# Reading a nanobody's interface with a HigB toxin

The target is a HigB family toxin from a type II toxin-antitoxin system of Deinococcus, and the binder is a nanobody of 118 residues. Every structure and every effect on binding described here is predicted by computation, not measured.

Target sequence: MGQRAAVSCRVFISSLPFMRSSHRLSRAMNVITSATLRRVQDEYPDAADALEDWHTIVRRTTFGTFADIRDTFATASWVGPDYVIFNIRGNHYRLITRVNFPYQSFFLKHFLTHADYDHWQP

Starting nanobody: QVQLVQSGGGLVQAGGSLRLSCAASVRDFRVVIMGWYRQAPGKQRELVADITNNGITEYADSGKGRFTISRDNAKNTVYLQMNRLKPEDTAVYYCHAIVVGGDQFSAWGQGTQVTVSS

Predicted structure:
Amino acid sequence: MGQRAAVSCRVFISSLPFMRSSHRLSRAMNVITSATLRRVQDEYPDAADALEDWHTIVRRTTFGTFADIRDTFATASWVGPDYVIFNIRGNHYRLITRVNFPYQSFFLKHFLTHADYDHWQP
Amino acid sequence: QVQLVQSGGGLVQAGGSLRLSCAASVRDFRVVIMGWYRQAPGKQRELVADITNNGITEYADSGKGRFTISRDNAKNTVYLQMNRLKPEDTAVYYCHAIVVGGDQFSAWGQGTQVTVSS
């Protein structure tokens, strides 16, 4: 993944280690996809900074289990079989993801207001 | 709440060194990532270096090999050692932290001027 020293906009925070081991679960998480995250940030400008902070933590941190996620994000929720829900901007928004720990990835699924989340079903 | 207090900076001749410090005062939050950004006149604020609470570092290419970031978790303090400074390193340097508690957000220090003269 190409990271750049001179970046525009919100991507001035970068992930620079490109070295990967196919058998290591200690690598930081990928977010699938960055383009989807940017669209959400454009659509919800009041959440853009909070989403960027979430993204920076995730791409710099290794999570092997949901317990590890909760150690960093104390308000994160697990909804089986593999959904992880994050609070964004306090209780205003929910970022709904699916996690794959072997691939060290969060897949972005939905971004909902708190009210819309009350009616969300996996 | 989170407050970041910076120290260090100033005027130095090219080839010289400076050490920046930033102490976080936190209440009900954990400091997950700390580091520095810089902003030169007419330019966008850019990452210089950061470090996670587990010691994982990132460096912008412009300072790689010359700058070293380190962290004292007991003091919630991060340090940036800047060696072999160049005039193009002249900027305001801002401490930055990403914190997590019931929410996650960025906090910024007040900024310190670094000026590197020929």

Residues are numbered sequentially along each chain, without an antibody numbering scheme.

The starting design meets the target with all three binding loops. In CDR1, Arg30 hydrogen-bonds to the backbone of target Asp71, Val32 rests on target Ile57, and Ile33 lies against target Thr56 and Arg60. CDR2 gathers around that arginine: the binder's Asp50 and Glu58 form salt bridges with it, and Glu58 also pairs with target Arg59. In CDR3, Ile98, Asp103, Gln104 and Ser106 reach from the helix bearing target Asp53 across to target Phe73, Asn87 and Gly90.

Each round makes a substitution in the current lead, the best design so far, and is judged against it.

## Round 1: serine 106 to proline

Problem: Ser106 in CDR3 hydrogen-bonds to target Asp53 through both its backbone and its side chain. What does proline do here?

Solution: It brings a large predicted loss, and no reliable binding pose emerges. Proline has neither a hydroxyl nor a backbone NH to donate, so it probably removes an anchor on Asp53.

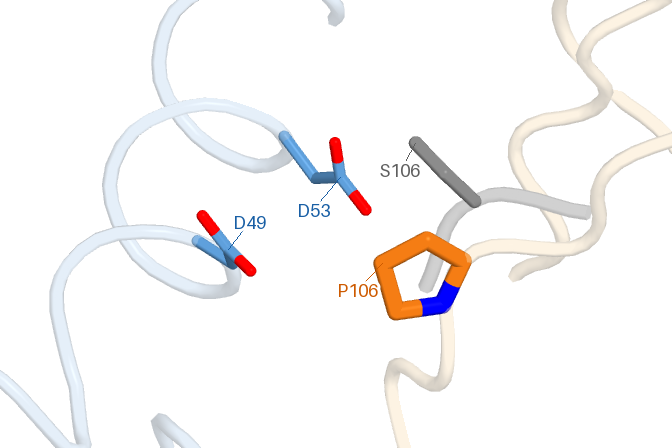
Serine 106 to proline near target Asp49 and Asp53, with the old side chain in gray, the new one in orange and target residues in blue. Dashes in these pictures mark polar contacts in a single prediction; the discussion ignores those that don't recur across predictions.

## Round 2: glycine 102 to proline

Problem: Gly102 in CDR3 only grazes target Thr75. How does the design fare with proline?

Solution: It comes out behind in the prediction. Pro102 makes no lasting target contact, and the pose shifts. The binder's Gln104 leaves target Phe73 and Asn87 and bonds to the backbone of target Ala50 instead. The loop may need a backbone shape that glycine allows and proline forbids.

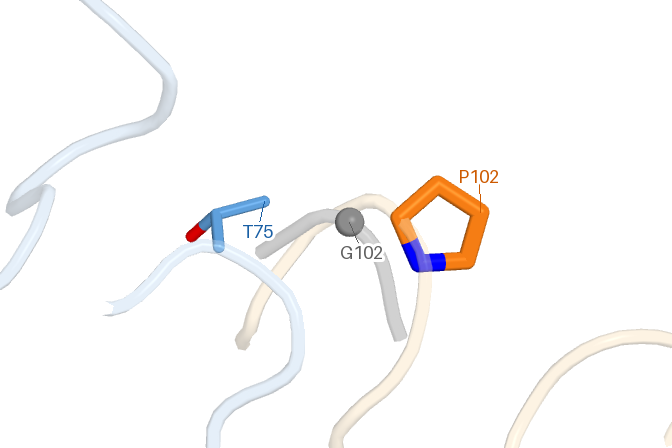
Glycine 102 to proline, shown with target Thr75.

## Round 3: valine 32 to asparagine

Problem: Val32 in CDR1 rests against Ile57 on a target helix. What follows when it becomes a polar asparagine?

Solution: The substitution is expected to help, and this design becomes the current lead. Asn32 still lies against Ile57 and gains no hydrogen bond to the target, so the contacts do not explain the improvement.

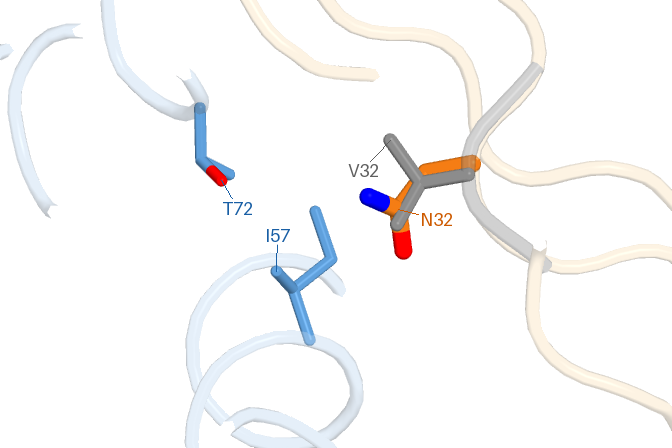
Valine 32 to asparagine, shown with target Ile57 and Thr72.

## Round 4: glutamine 104 to isoleucine

Problem: Gln104 in CDR3 touches target Phe73 and hydrogen-bonds to the backbone of target Asn87. How does isoleucine compare?

Solution: The result is a predicted gain, and Ile104 joins Asn32 in the current lead. The hydrogen bond goes, but Ile104 nestles against target Asp53, Trp54 and Phe73. Nearby, the binder's Val100 now meets target Phe73, and its Asp103 meets target Arg89. A branched hydrocarbon probably suits this aromatic patch better than an amide does, and may settle the surrounding loop.

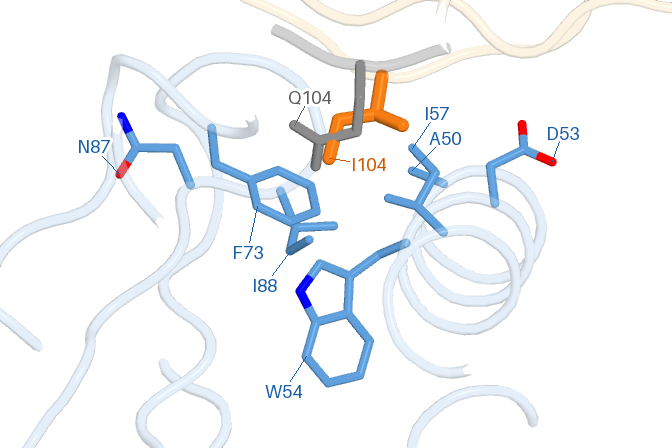
Glutamine 104 to isoleucine among target residues including Asp53, Trp54, Phe73 and Asn87.

## Round 5: threonine 57 to glutamine

Problem: The binder's Thr57, in CDR2, brushes target Arg60. Does a longer polar side chain change anything?

Solution: Predicted binding is about the same, so the current lead keeps threonine. Gln57 is just as marginal a neighbor of Arg60, which suggests that this side chain contributes little.

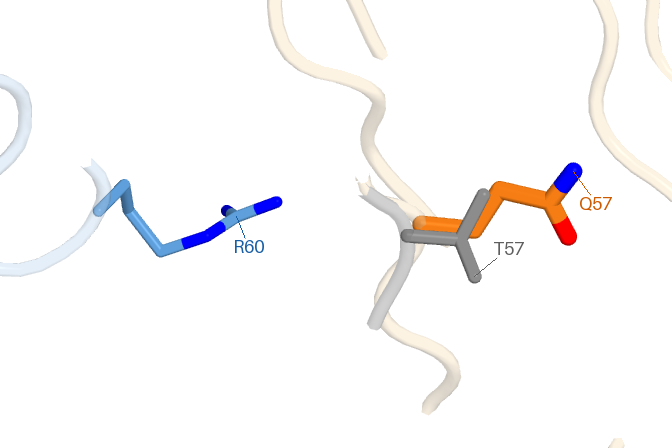
Threonine 57 to glutamine, shown with target Arg60.

## Round 6: aspartate 103 to tyrosine

Problem: Asp103 in CDR3 lies against target Arg89 and hydrogen-bonds to the backbone of target Gly90. What is the effect of tyrosine?

Solution: It is predicted to diminish binding sharply. Tyr103 leans on Gly90, but the hydrogen bond and the Arg89 contact are gone. A short, acidic hydrogen-bond acceptor seems to fit this arginine-bearing loop in a way that a neutral ring cannot.

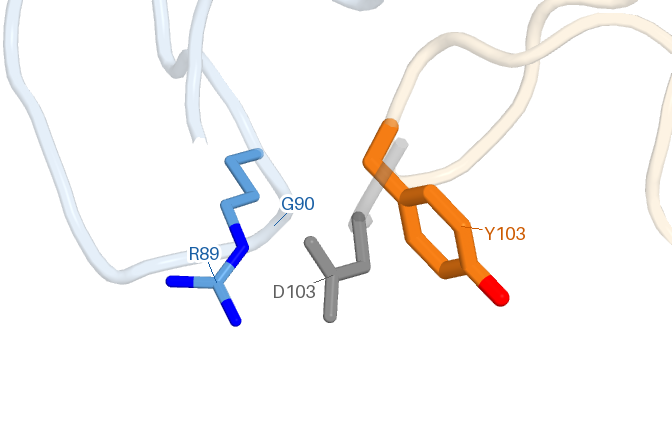
Aspartate 103 to tyrosine beside target Arg89 and Gly90.

## Round 7: valine 100 to glutamine

Problem: Val100 in CDR3 sits against the ring of target Phe73. How does glutamine fare in its place?

Solution: The variant comes out far behind in the prediction. Gln100 trades Phe73 for target Thr72, touching it and bonding to its backbone. The binder's Ile104 gains target Ile57 but loses Asp53 and Trp54, while the binder's Asp103 loses target Arg89. The new hydrogen bond apparently cannot repay the disturbance to the rest of CDR3.

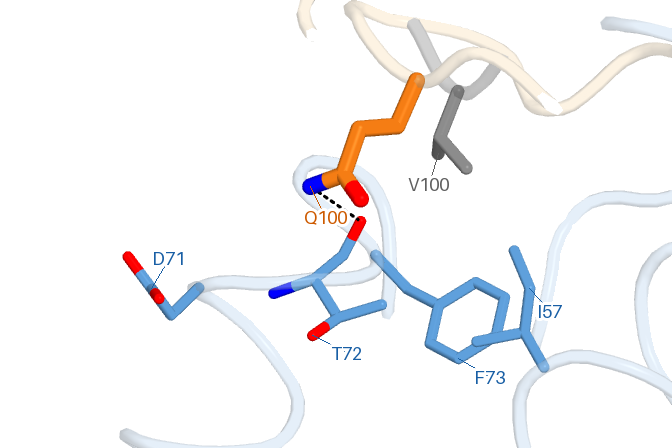
Glutamine replacing valine 100, with target Ile57, Asp71, Thr72 and Phe73.

## Round 8: aspartate 103 to proline

Problem: The current lead still has Asp103, touching target Arg89 and bonded to the Gly90 backbone. What happens with a compact proline?

Solution: Proline is expected to hurt, though less than tyrosine. Pro103 only skims Gly90, and the binder's Val100 loses target Phe73. Both replacements give up the hydrogen bond and the Arg89 contact, which points to aspartate's chemistry, beyond its small size, as what matters.

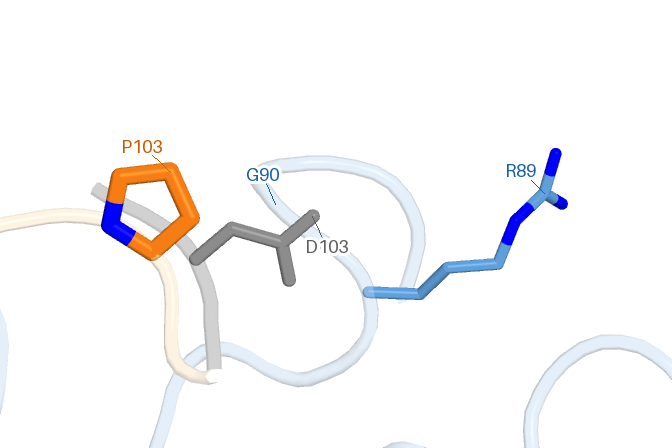
Aspartate 103 to proline beside target Arg89 and Gly90.

## Round 9: aspartate 50 to asparagine

Problem: Asp50 in CDR2 forms a salt bridge with target Arg60. What comes of keeping its shape while removing its charge?

Solution: The prediction is essentially unchanged, and Asp50 stays. Asn50 hydrogen-bonds to Arg60, while the binder's Glu58 fits less closely against that arginine but keeps its salt bridges. A neutral partner seems sufficient here, perhaps because Glu58 still supplies a negative charge.

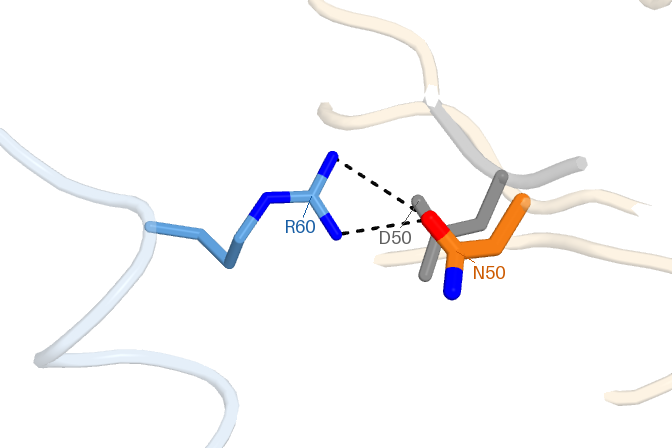
Aspartate 50 to asparagine, shown with target Arg60.

## Round 10: serine 106 to tyrosine

Problem: Ser106 in CDR3 holds target Asp53 by backbone and side-chain hydrogen bonds. What does tyrosine, which also has a backbone NH and a hydroxyl, do here?

Solution: The predicted loss is large, and the nanobody again finds no dependable pose. Tyrosine carries its hydroxyl much farther out, on a bulky ring. Together with proline, this suggests a need for a small donor held close to Asp53.

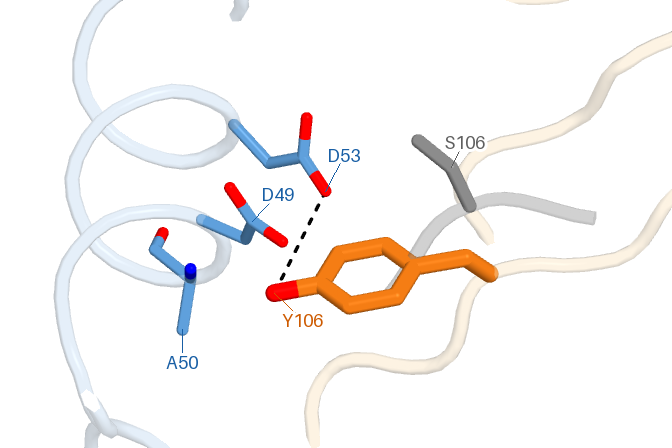
Serine 106 to tyrosine near target Asp49, Ala50 and Asp53.

## Round 11: threonine 52 to tryptophan

Problem: Thr52 in CDR2 lies against target Arg60. How does the broad ring of tryptophan compare?

Solution: It is expected to hurt badly. Trp52 still touches Arg60, but the binder's Ile56 loses its backbone hydrogen bond to that residue. The binder's Glu58 loses both its close fit against Arg60 and its salt bridge with target Arg59. The ring probably crowds its neighbors out of position.

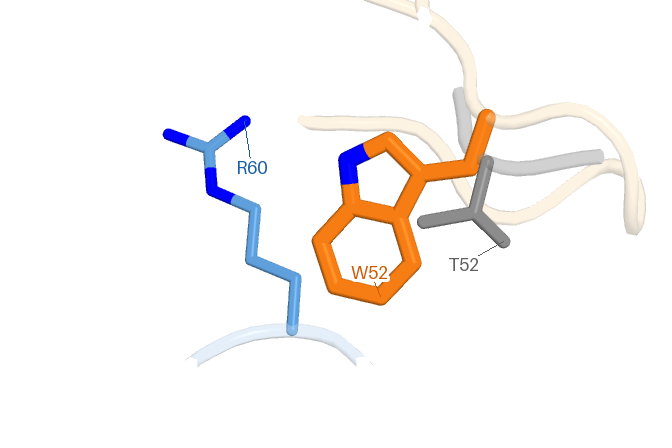
Threonine 52 to tryptophan, shown with target Arg60.

## Round 12: valine 100 to proline

Problem: Val100 in CDR3 contacts target Phe73. What follows from proline, which is similarly small and nonpolar?

Solution: Proline is predicted to diminish binding greatly. Pro100 touches target Ile57, Thr72 and Phe73, yet contacts fail elsewhere. The binder's Arg30 loses its bond to target Asp71, its Glu58 loosens against target Arg60, and its Asp103 leaves target Arg89. Like glutamine, proline reaches Thr72 and costs the Arg89 contact, so valine may be what keeps the loop properly seated.

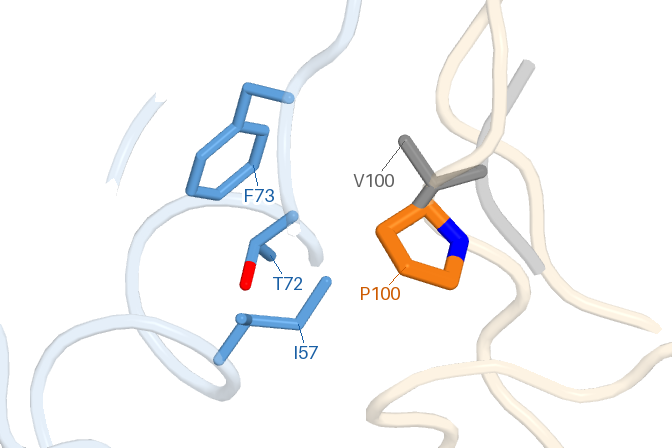
Valine 100 to proline, with target Ile57, Thr72 and Phe73.

## Round 13: isoleucine 56 to tyrosine

Problem: Ile56 in CDR2 hydrogen-bonds to target Arg60 through its backbone. What does an aromatic side chain change?

Solution: The two designs come out about level in the prediction, and the current lead stands. Tyr56 keeps the same bond, which plausibly depends little on the side chain attached.

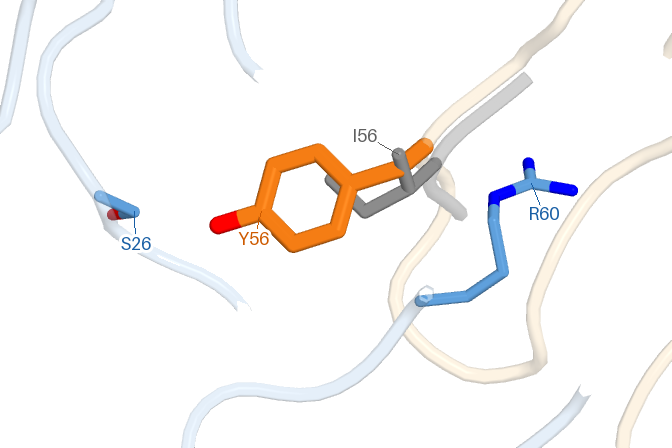
Isoleucine 56 to tyrosine, with target Ser26 and Arg60.

## Round 14: glycine 101 to leucine

Problem: Gly101 in CDR3 makes only glancing contact with target Thr75. What is the effect of adding leucine's side chain?

Solution: It produces a large predicted loss. Leu101 finds no consistent partner on the target, and the binder's Glu58 loosens against target Arg60. These small contact changes hardly explain the size of the effect, though the turn may rely on glycine's backbone freedom.

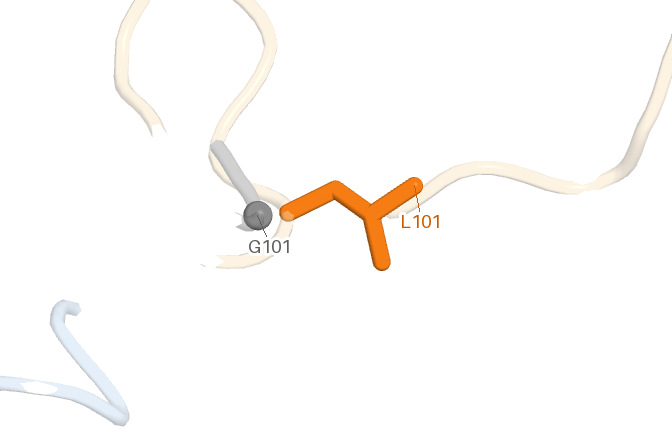
Glycine 101 to leucine, with no target residue close enough to be drawn.

## Round 15: isoleucine 98 to glutamate

Problem: Ile98 in CDR3 lies along the target helix, against Asp53, Thr56 and Ile57. How does glutamate fare there?

Solution: It comes out far behind in the prediction, with no trustworthy pose. Glutamate would probably bury a negative charge beside acidic Asp53 while giving up a hydrophobic contact with Ile57.

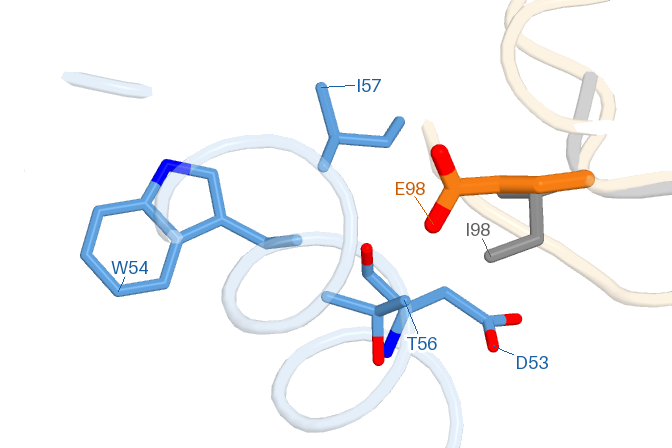
Isoleucine 98 to glutamate, laid onto the earlier design's pose, with target Asp53, Trp54, Thr56 and Ile57.

## Round 16: isoleucine 104 to arginine

Problem: Ile104 in CDR3 touches target Asp53, Trp54 and Phe73. What happens with arginine, which can pair with acids and stack on aromatic rings?

Solution: Arginine is expected to hurt severely, and no convincing pose is found. The site probably cannot accommodate so long and charged a group. Isoleucine ranks above both glutamine and arginine here, consistent with a preference for compact hydrophobic side chains.

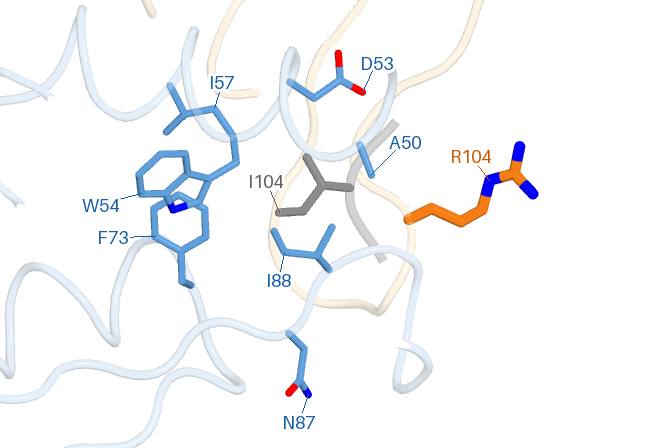
Isoleucine 104 to arginine among target residues including Asp53, Trp54 and Phe73.

## The resulting design

The best design overall is that of round 4, carrying valine 32 to asparagine and glutamine 104 to isoleucine. It comes out far ahead of the start in the prediction, and its interface is modelled with confidence.

Final nanobody: QVQLVQSGGGLVQAGGSLRLSCAASVRDFRVNIMGWYRQAPGKQRELVADITNNGITEYADSGKGRFTISRDNAKNTVYLQMNRLKPEDTAVYYCHAIVVGGDIFSAWGQGTQVTVSS

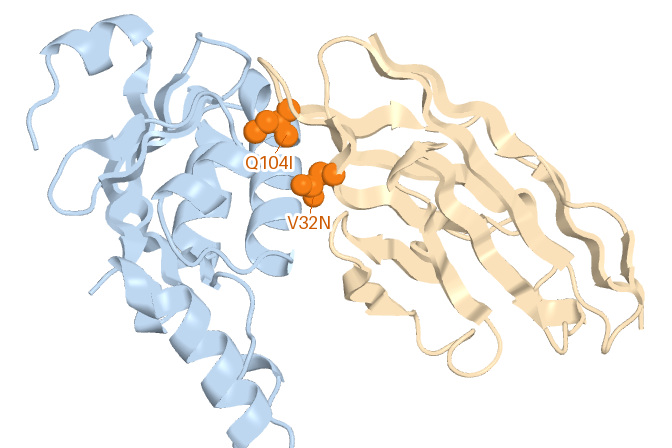
The whole final complex, with the target in pale blue, the binder in pale orange and the side chains that differ from the start as orange spheres.

## What this target wants from a binder

The predictions favor compact hydrophobic side chains in CDR3: Ile98 against the helix at target Thr56 and Ile57, Val100 on target Phe73, and Ile104 against target Trp54 and Phe73. Beside these, they favor short polar residues, with Ser106 bonding to target Asp53 and Asp103 meeting target Arg89 and Gly90. In CDR1 they prefer asparagine to valine at position 32, for reasons that remain unclear.

Around target Arg59 and Arg60, the predictions favor a small residue at binder position 52, which leaves room for the Glu58 salt bridges and the backbone bond from position 56. Binder positions 50, 56 and 57 tolerate the substitutions tried, without a predicted gain.

The changes to avoid, as modelled, are charge at binder positions 98 and 104, glutamine at 100, large rings at 52, 103 and 106, and proline at 100, 102, 103 and 106. The binder's Gly101 and Gly102 also appear best kept, even though they make almost no contact with the target.